The target is bacterial ketosteroid isomerase.

Target sequence: MQSDEQEIRQLVDTWMRATKAGDIDTVLGLMADDVVFLVAGQPPMIGRSAFAAAAKAHPGGERPTFEGTSEIQEITVLGEWAFMWTRLSVVVTPPGGAPPMKRAGHTLPVLKKQNGKWVLARDANLLAPVPSQPRGGVISGTARG

Starting minibinder: MKFASEEERLRAAREDLEAQFPDYAARYDLDDPEEVYEAAERVVEIFGGLGPYFPTGILRAVLEQR

Backbone model:
């Protein structure tokens, strides 16, 4: 028997696994029809249909490798609503030799229970790019300028 | 999101590439409008399936109004 908190943790796990697999239909099933994503530096992404449109990948290309780590810090369940905050790190390795890109930061998702099932209702996504560093490093002894 | 001119589109794409996809901004000559569009197309192709983790909404709007 699963508690609400256990179901929400399972939602996060399912979301991350489905994203890694490119399984957009599973991810769409984890959100409300009227979901809103608030993303730093971007206009709001409003609605499941907007997520679906953004998620379409160019056919015929190799899919990038996605690695994500979501560390849930706390979950608060208030009846049929819940919110949590997370420490999130994602790394995407493009096909074809481009360098991996990392984004990291925090999220503040709000969830609601809809027909007995928890779904994402809102997400505040505070990820930012983590600058890449060359392994060999460039020594800049004359950088004073 | 709607842009009033190509110059606004190119500025928006350049700024988004530099802020959100700095490793891609560094690989293209963003002073060249064709390379701005090439970088935007490449980013949308790679990251478009990743939703809010790697947001592509600005670049998609730029490409749709090209």
């Amino acid at each position: 028997m699963q508690s609400d908190e256990q179901e929400i943790r399972q939602l996060v796990d399912t979301w991350m696994r489905a994203t890694k697999a490119g399984d957009i239909d599973t991810v769409l099933g984890l959100m409300a029809d009227d979901v809103v994503f608030l993303v730093a530096g971007q206009p709001p992404m409003i609605g499941r249909s907007a997520f679906a449109a953004a998620a379409k990948a160019h056919p015929g290309g190799e899919r990038p490798t996605f690695e994500g780590t979501s560390e849930i810090q706390e979950i608060t369940v208030l009846g049929e609503w819940a919110f949590m905050w997370t420490r999130l790190s994602v790394v995407v390795t493009p096909p074809g030799g481009a360098p991996p890109m990392k984004r990291a930061g925090h999220t503040l998702p709000v969830l609601k229970k809809q027909n007995g099932k928890w779904v994402l209702a809102r997400d505040a996504n505070l990820l930012a790019p983590v600058p890449s560093q060359p392994r060999g490093g460039v020594i800049s002894g004359t950088a004073r300028g | 999101m709607k842009f009033a001119s190509e110059e606004e589109r190119l500025r928006a794409a350049r700024e988004d590439l530099e802020a959100q996809f700095p490793d891609y901004a560094a690989r293209y000559d963003l002073d060249d409008p064709e390379e701005v569009y090439e970088a935007a197309e490449r980013v949308v192709e790679i990251f478009g399936g990743l939703g809010p983790y790697f947001p592509t909404g600005i670049l998609r709007a730029v490409l749709e109004q090209r």

All structures and outcomes here are computed predictions, and none has been checked by experiment.

## Step 1: D16K and F54D

D16K with F54D is likely a setback. Binder loop residue F54 sits against target V90, V92, M101 and R103, whereas aspartate makes only a backbone hydrogen bond to target Q42. In the binder's first helix, K16 loses D16's hydrogen bond to that glutamine. Taking a ring off a largely nonpolar patch looks costly, though the edits aren't tested apart. Neither is kept.

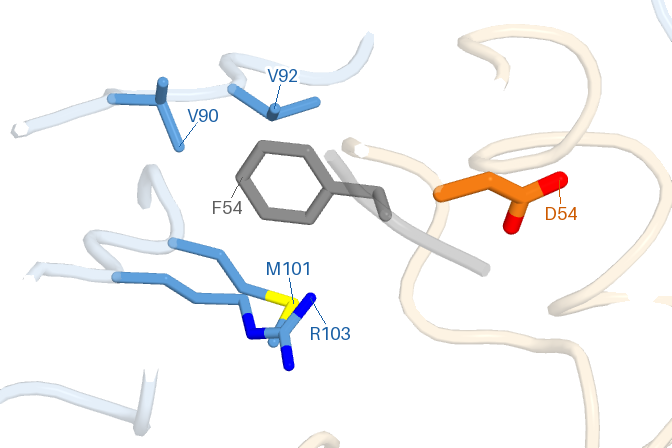
F54D beside target V90, V92, M101 and R103, with the old side chain gray, the new one orange and target residues blue. The close-ups each come from a single predicted structure, whose polar contacts are dashed; the text goes by what most predictions agree on, which may be fewer bonds.

## Step 2: D16N and E41R

Given D16N and E41R, the binder is expected to bind much as before. N16 only grazes target G41 and Q42, suggesting that D16's hydrogen bond is dispensable. Binder position 41, in helix 3, has no lasting target contact with either charge. The baseline stays.

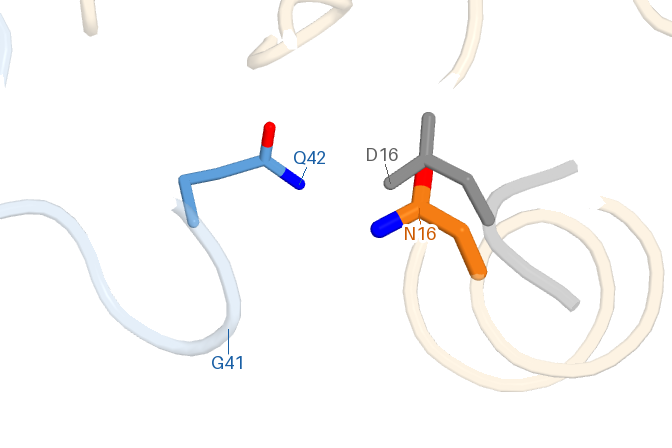
D16N near target G41 and Q42.

## Step 3: D16S and I58F

For D16S with I58F, the prediction is a decrease in binding. Serine retains the hydrogen bond to target Q42. In binder helix 4, F58 meets target Q42 and P43 as isoleucine does, and adds a backbone hydrogen bond. These contacts don't explain the loss, and both edits are dropped.

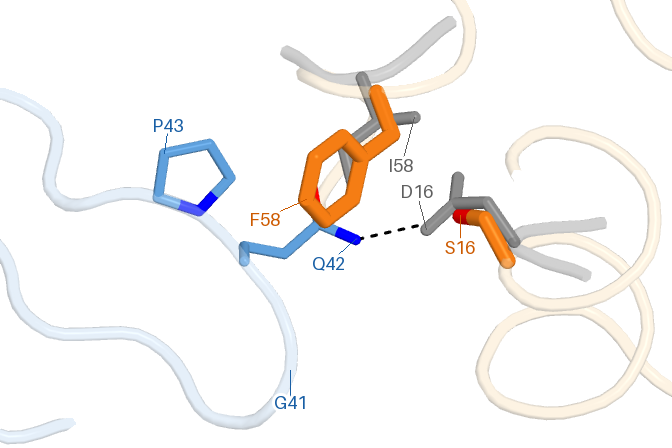
I58F and D16S with target G41, Q42 and P43.

## Step 4: F47Y and R60P

F47Y with R60P is likely a major setback. In the baseline, binder F47 lies against target V92 and M101, while binder R60 just brushes target A53 and A54. The variant can't be placed reliably, so its contacts are unknown. Proline may disrupt helix 4, and the tyrosine hydroxyl may suit its nonpolar neighbours poorly. The pair is discarded.

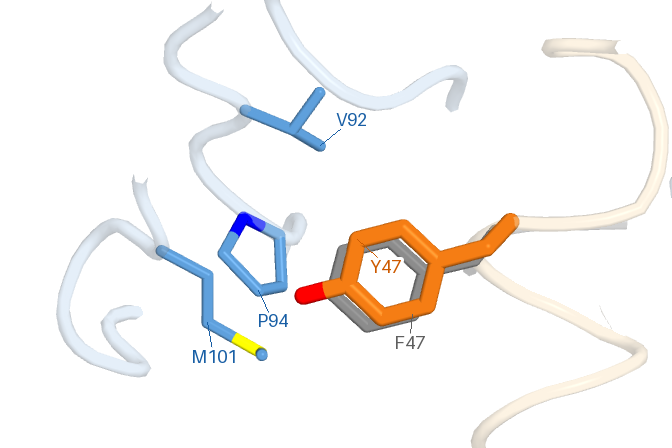
F47Y near target V92, P94 and M101.

## Step 5: R42E and G57D

With R42E and G57D, the binder is predicted to bind far worse. Beforehand, binder R42 has no stable partner on the target and binder G57 skims target Q42; afterwards, there is no trustworthy bound arrangement to inspect. The extra negative charge could be responsible, but that is a guess. The baseline is unchanged.

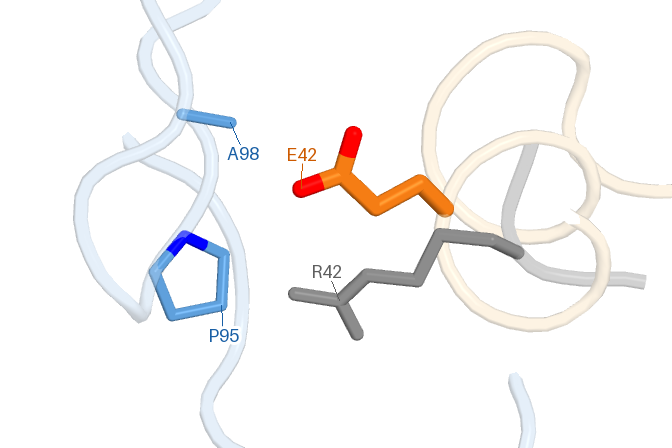
R42E laid onto the earlier design's pose, with target P95 and A98.

## Step 6: R42I

R42I brings essentially no change in predicted binding. Neither arginine nor isoleucine holds a target contact from this helix 3 position, so the new hydrophobic group presumably has nothing to bury against. The edit isn't carried forward.

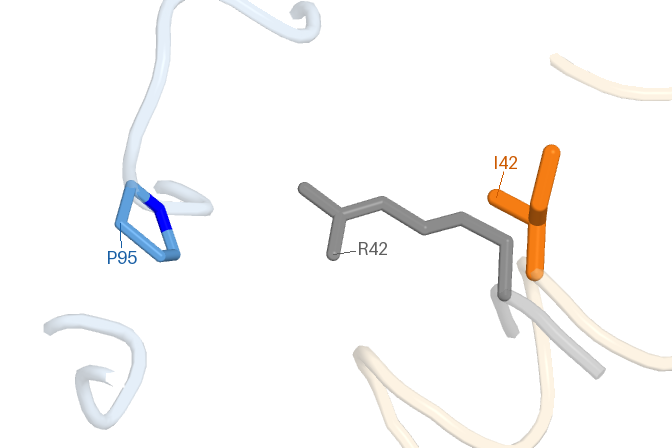
R42I with target P95.

## Step 7: I46K and I58V

I46K with I58V is likely a wash. In binder helix 3, lysine keeps isoleucine's contact with target P94 and reaches target A98, perhaps using its long aliphatic stem. Binder V58 lets go of target P43 but gains a backbone hydrogen bond to target Q42. The starting design remains the baseline.

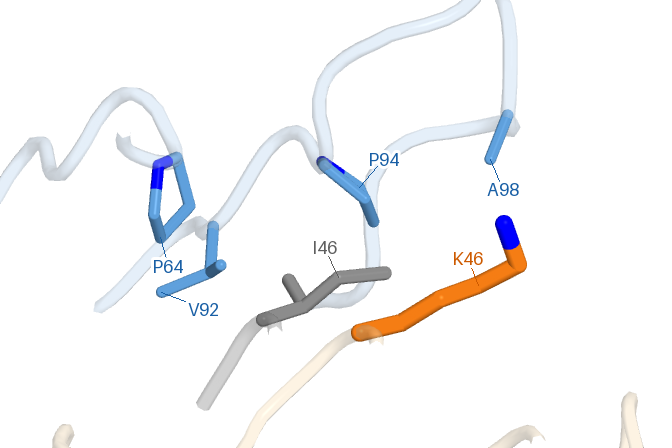
I46K among target P64, V92, P94 and A98.

## Step 8: G49I

If the binder is given G49I, it is expected to bind no differently. This loop glycine hardly meets the target, while isoleucine reaches target A55, H58, R63 and P64. Meanwhile, binder R27 loses target P99. The added contact brings no evident net benefit, and glycine stays.

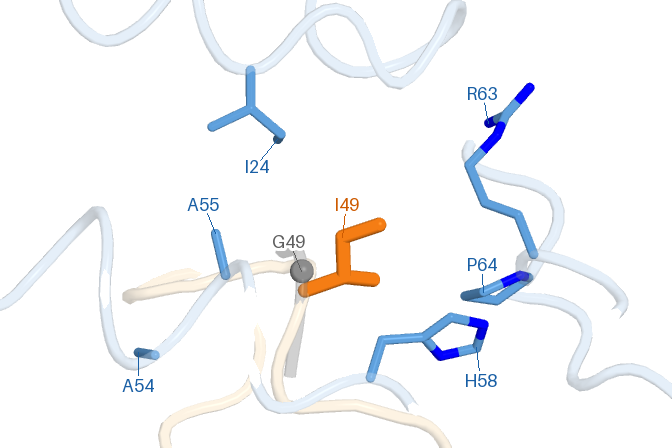
G49I with target A55, H58, R63 and P64.

## Step 9: Q20F

With Q20F, predicted binding increases. In binder helix 1, glutamine hydrogen-bonds to target R103 and the backbone of target A40. Phenylalanine instead rests against target V39, Q42 and R103, and a salt bridge appears between binder R42 and target E62. Burying the ring may repay the lost hydrogen bonds. Q20F enters the baseline.

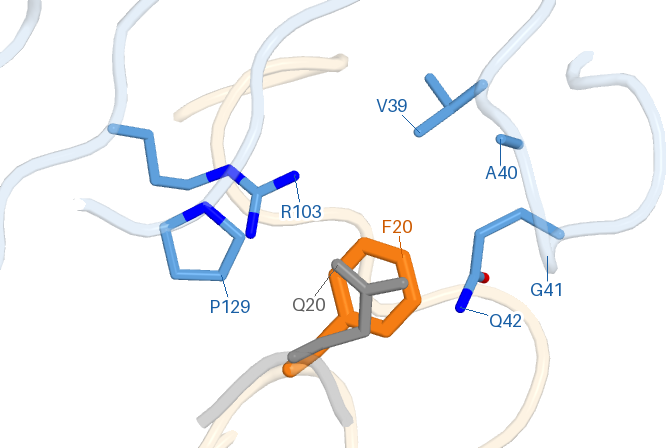
Q20F beside target V39, A40, Q42 and R103.

## Step 10: E38D and I58F

E38D with I58F is likely a setback. Binder position 38, in helix 3, has no steady contact either way. F58 trades isoleucine's packing against target Q42 and P43 for a backbone hydrogen bond to Q42. Together with step 3, this suggests the ring fits poorly, although I58F is not isolated. Neither edit is kept.

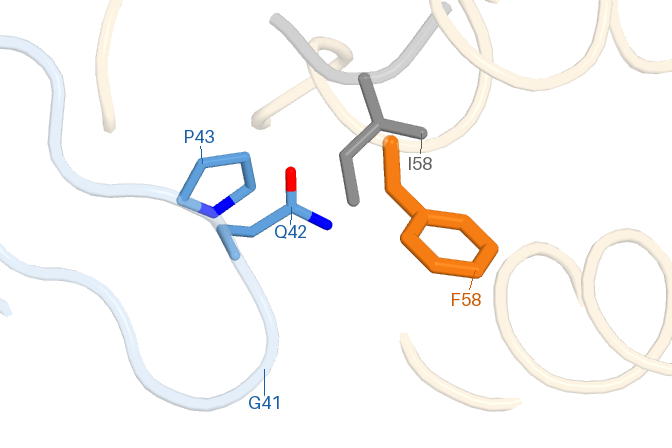
I58F near target G41, Q42 and P43.

## Step 11: E45Q and P55N

Given E45Q and P55N, the binder is predicted to bind worse. In helix 3, Q45 removes a negative charge close to target E62 but loses contact with target P59. Binder N55 keeps proline's contact with target Q42 and adds target V39, while binder F20 stops packing against target V39 and R103. Losing proline may loosen the binder's loop. The baseline stands.

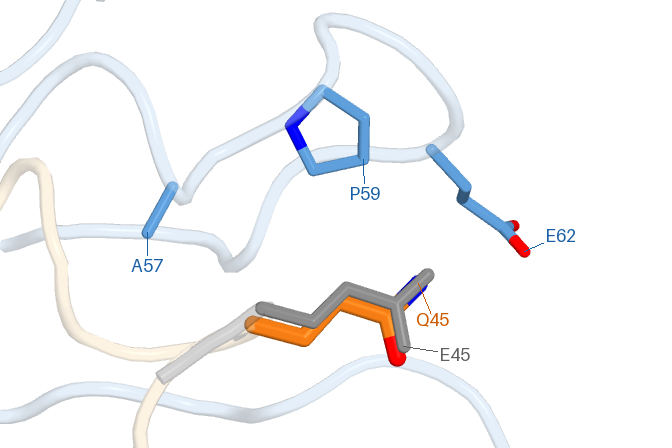
E45Q with target A57, P59 and E62.

## Step 12: L50F and G57Q

The expected effect of L50F with G57Q is an increase in binding. In the binder's loop, F50 keeps leucine's contacts with target F66 and V92 and extends to target R63 and P64. In helix 4, Q57 hydrogen-bonds to target Q42 and the backbone of target P43, where glycine offers almost nothing. Either gain could account for the result, and both edits join the baseline.

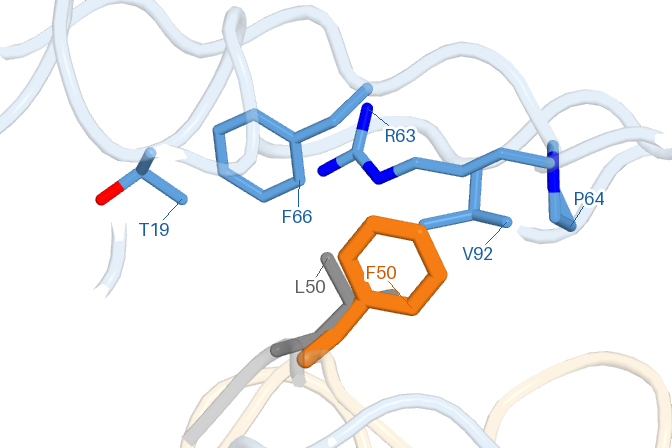
L50F among target R63, P64, F66 and V92.

## Step 13: E45R and F47Y

E45R with F47Y is likely a setback. Binder E45 has no steady contact in this baseline, whereas arginine touches target P59 and makes a backbone hydrogen bond to target H58. Y47 retains phenylalanine's contacts with target V92 and M101, but binder Y24 loses its hydrogen bond to the backbone of target P99. Such indirect losses may outweigh the gains, and the pair is dropped.

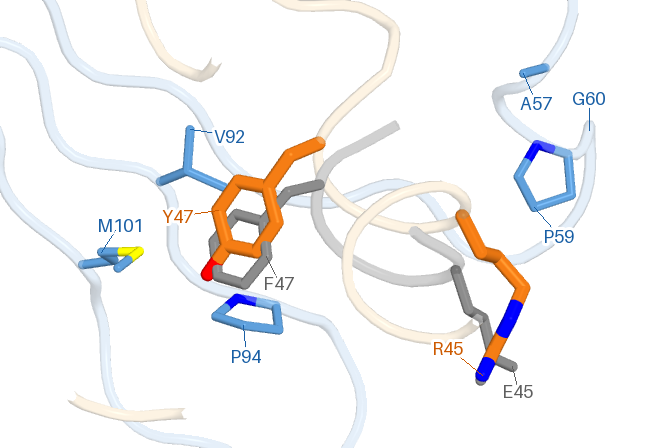
F47Y and E45R with target P59, V92, P94 and M101.

## Step 14: F47Y

With F47Y alone, the binder is expected to bind worse. The ring still meets target V92 and M101, but binder Y24 again loses its bond to target P99, and binder D23 loses one to target S132. Accommodating the hydroxyl may disturb helix 2, which carries both residues. Phenylalanine stays.

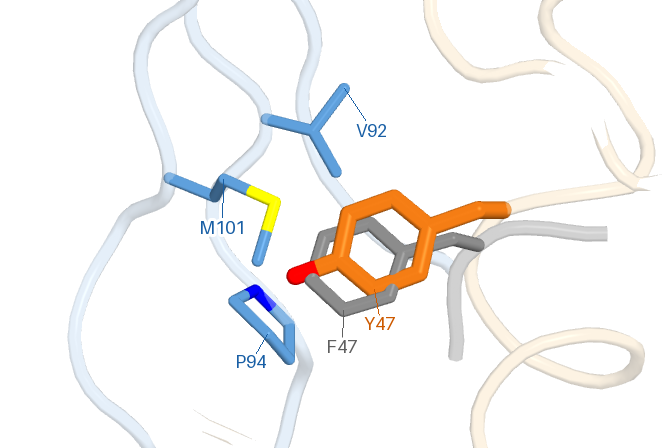
F47Y beside target V92, P94 and M101.

## Step 15: F20Q and G51P

For F20Q with G51P, computed binding increases. Binder Q20 returns, exchanging ring packing for its hydrogen bonds to target A40 and R103. Binder P51 settles against target M45, F51, A54 and A55, a patch glycine scarcely reaches, and may also stiffen the loop. Since step 9 favors phenylalanine over glutamine, proline is the likelier contributor, though it isn't tested alone. Both edits carry forward.

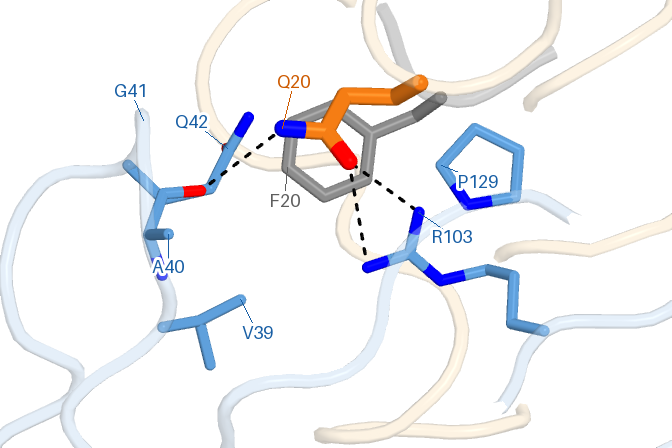
F20Q near target V39, A40, Q42 and R103.

## Step 16: D16T

D16T is likely a setback. Threonine gives up the hydrogen bond to target Q42, and binder Y53 loses contact with target L127. Asparagine loses the same bond without apparent cost in step 2, so the cause may instead be threonine's branched side chain, which tends to suit helices poorly. Aspartate stays.

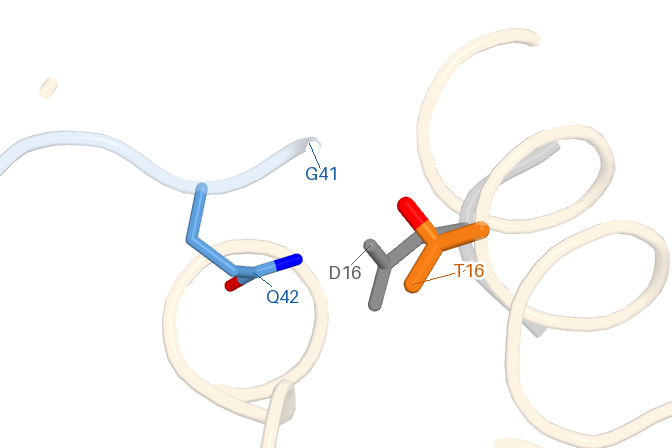
D16T with target G41 and Q42.

## Step 17: F50L and P51E

Given F50L and P51E, the binder is predicted to bind far worse. Leucine keeps target F66 and V92 but loses target P64, and glutamate retains only target M45 from proline's patch. Reduced packing, a charge beside nonpolar residues and a looser loop could all contribute. Both edits are rejected.

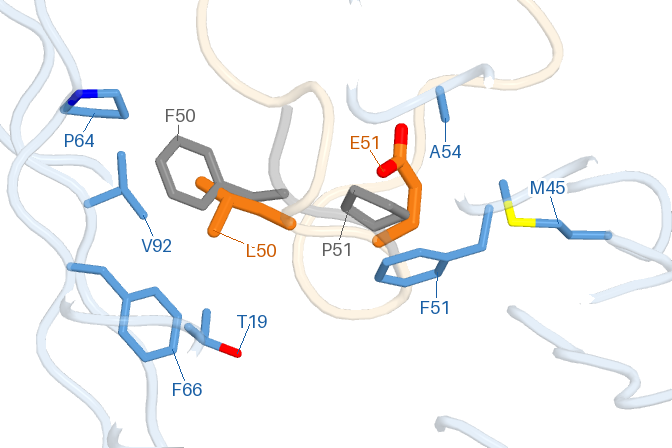
F50L and P51E among target M45, F51, A54, P64, F66 and V92.

## The final design and what the target wants

The best design is the baseline from step 15. It differs from the start by L50F, G51P and G57Q, and is predicted to bind far better, with a confidently modelled interface.

Final sequence: MKFASEEERLRAAREDLEAQFPDYAARYDLDDPEEVYEAAERVVEIFGGFPPYFPTQILRAVLEQR

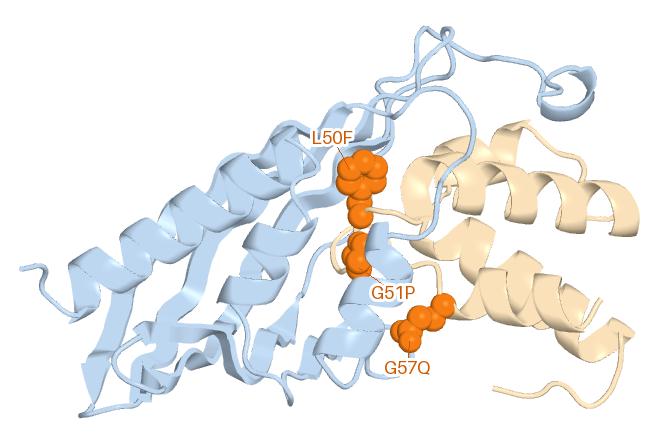
The whole final complex, with the target pale blue, the binder pale orange and side chains that differ from the start as orange spheres.

The predictions favor a binder loop rich in aromatics and prolines at positions 50 to 55. Binder F50 covers target P64, F66 and V92, and binder P51 fills the patch around target M45 and F51. Binder Y53 hydrogen-bonds to target W15 amid nonpolar residues, and binder F54 lies across target V90, V92, M101 and R103. Binder P52 and P55 meet target F37 and V39, respectively. P52 and Y53 are never edited, so their importance is inferred from contacts alone.

Around that loop, the predictions favor phenylalanine at binder position 47, glutamine at 57 to reach the target's backbone, and a modest aliphatic side chain at 58. Position 20 can use either hydrogen bonds or ring packing, while 41, 42, 46 and 49 tolerate some change without benefit.

They argue most directly against tyrosine at 47 and threonine at 16. On the weaker evidence of paired edits, they also disfavor acidic residues at 51, 54 or 57, phenylalanine at 58, losing the proline at 55 and adding one within helix 4.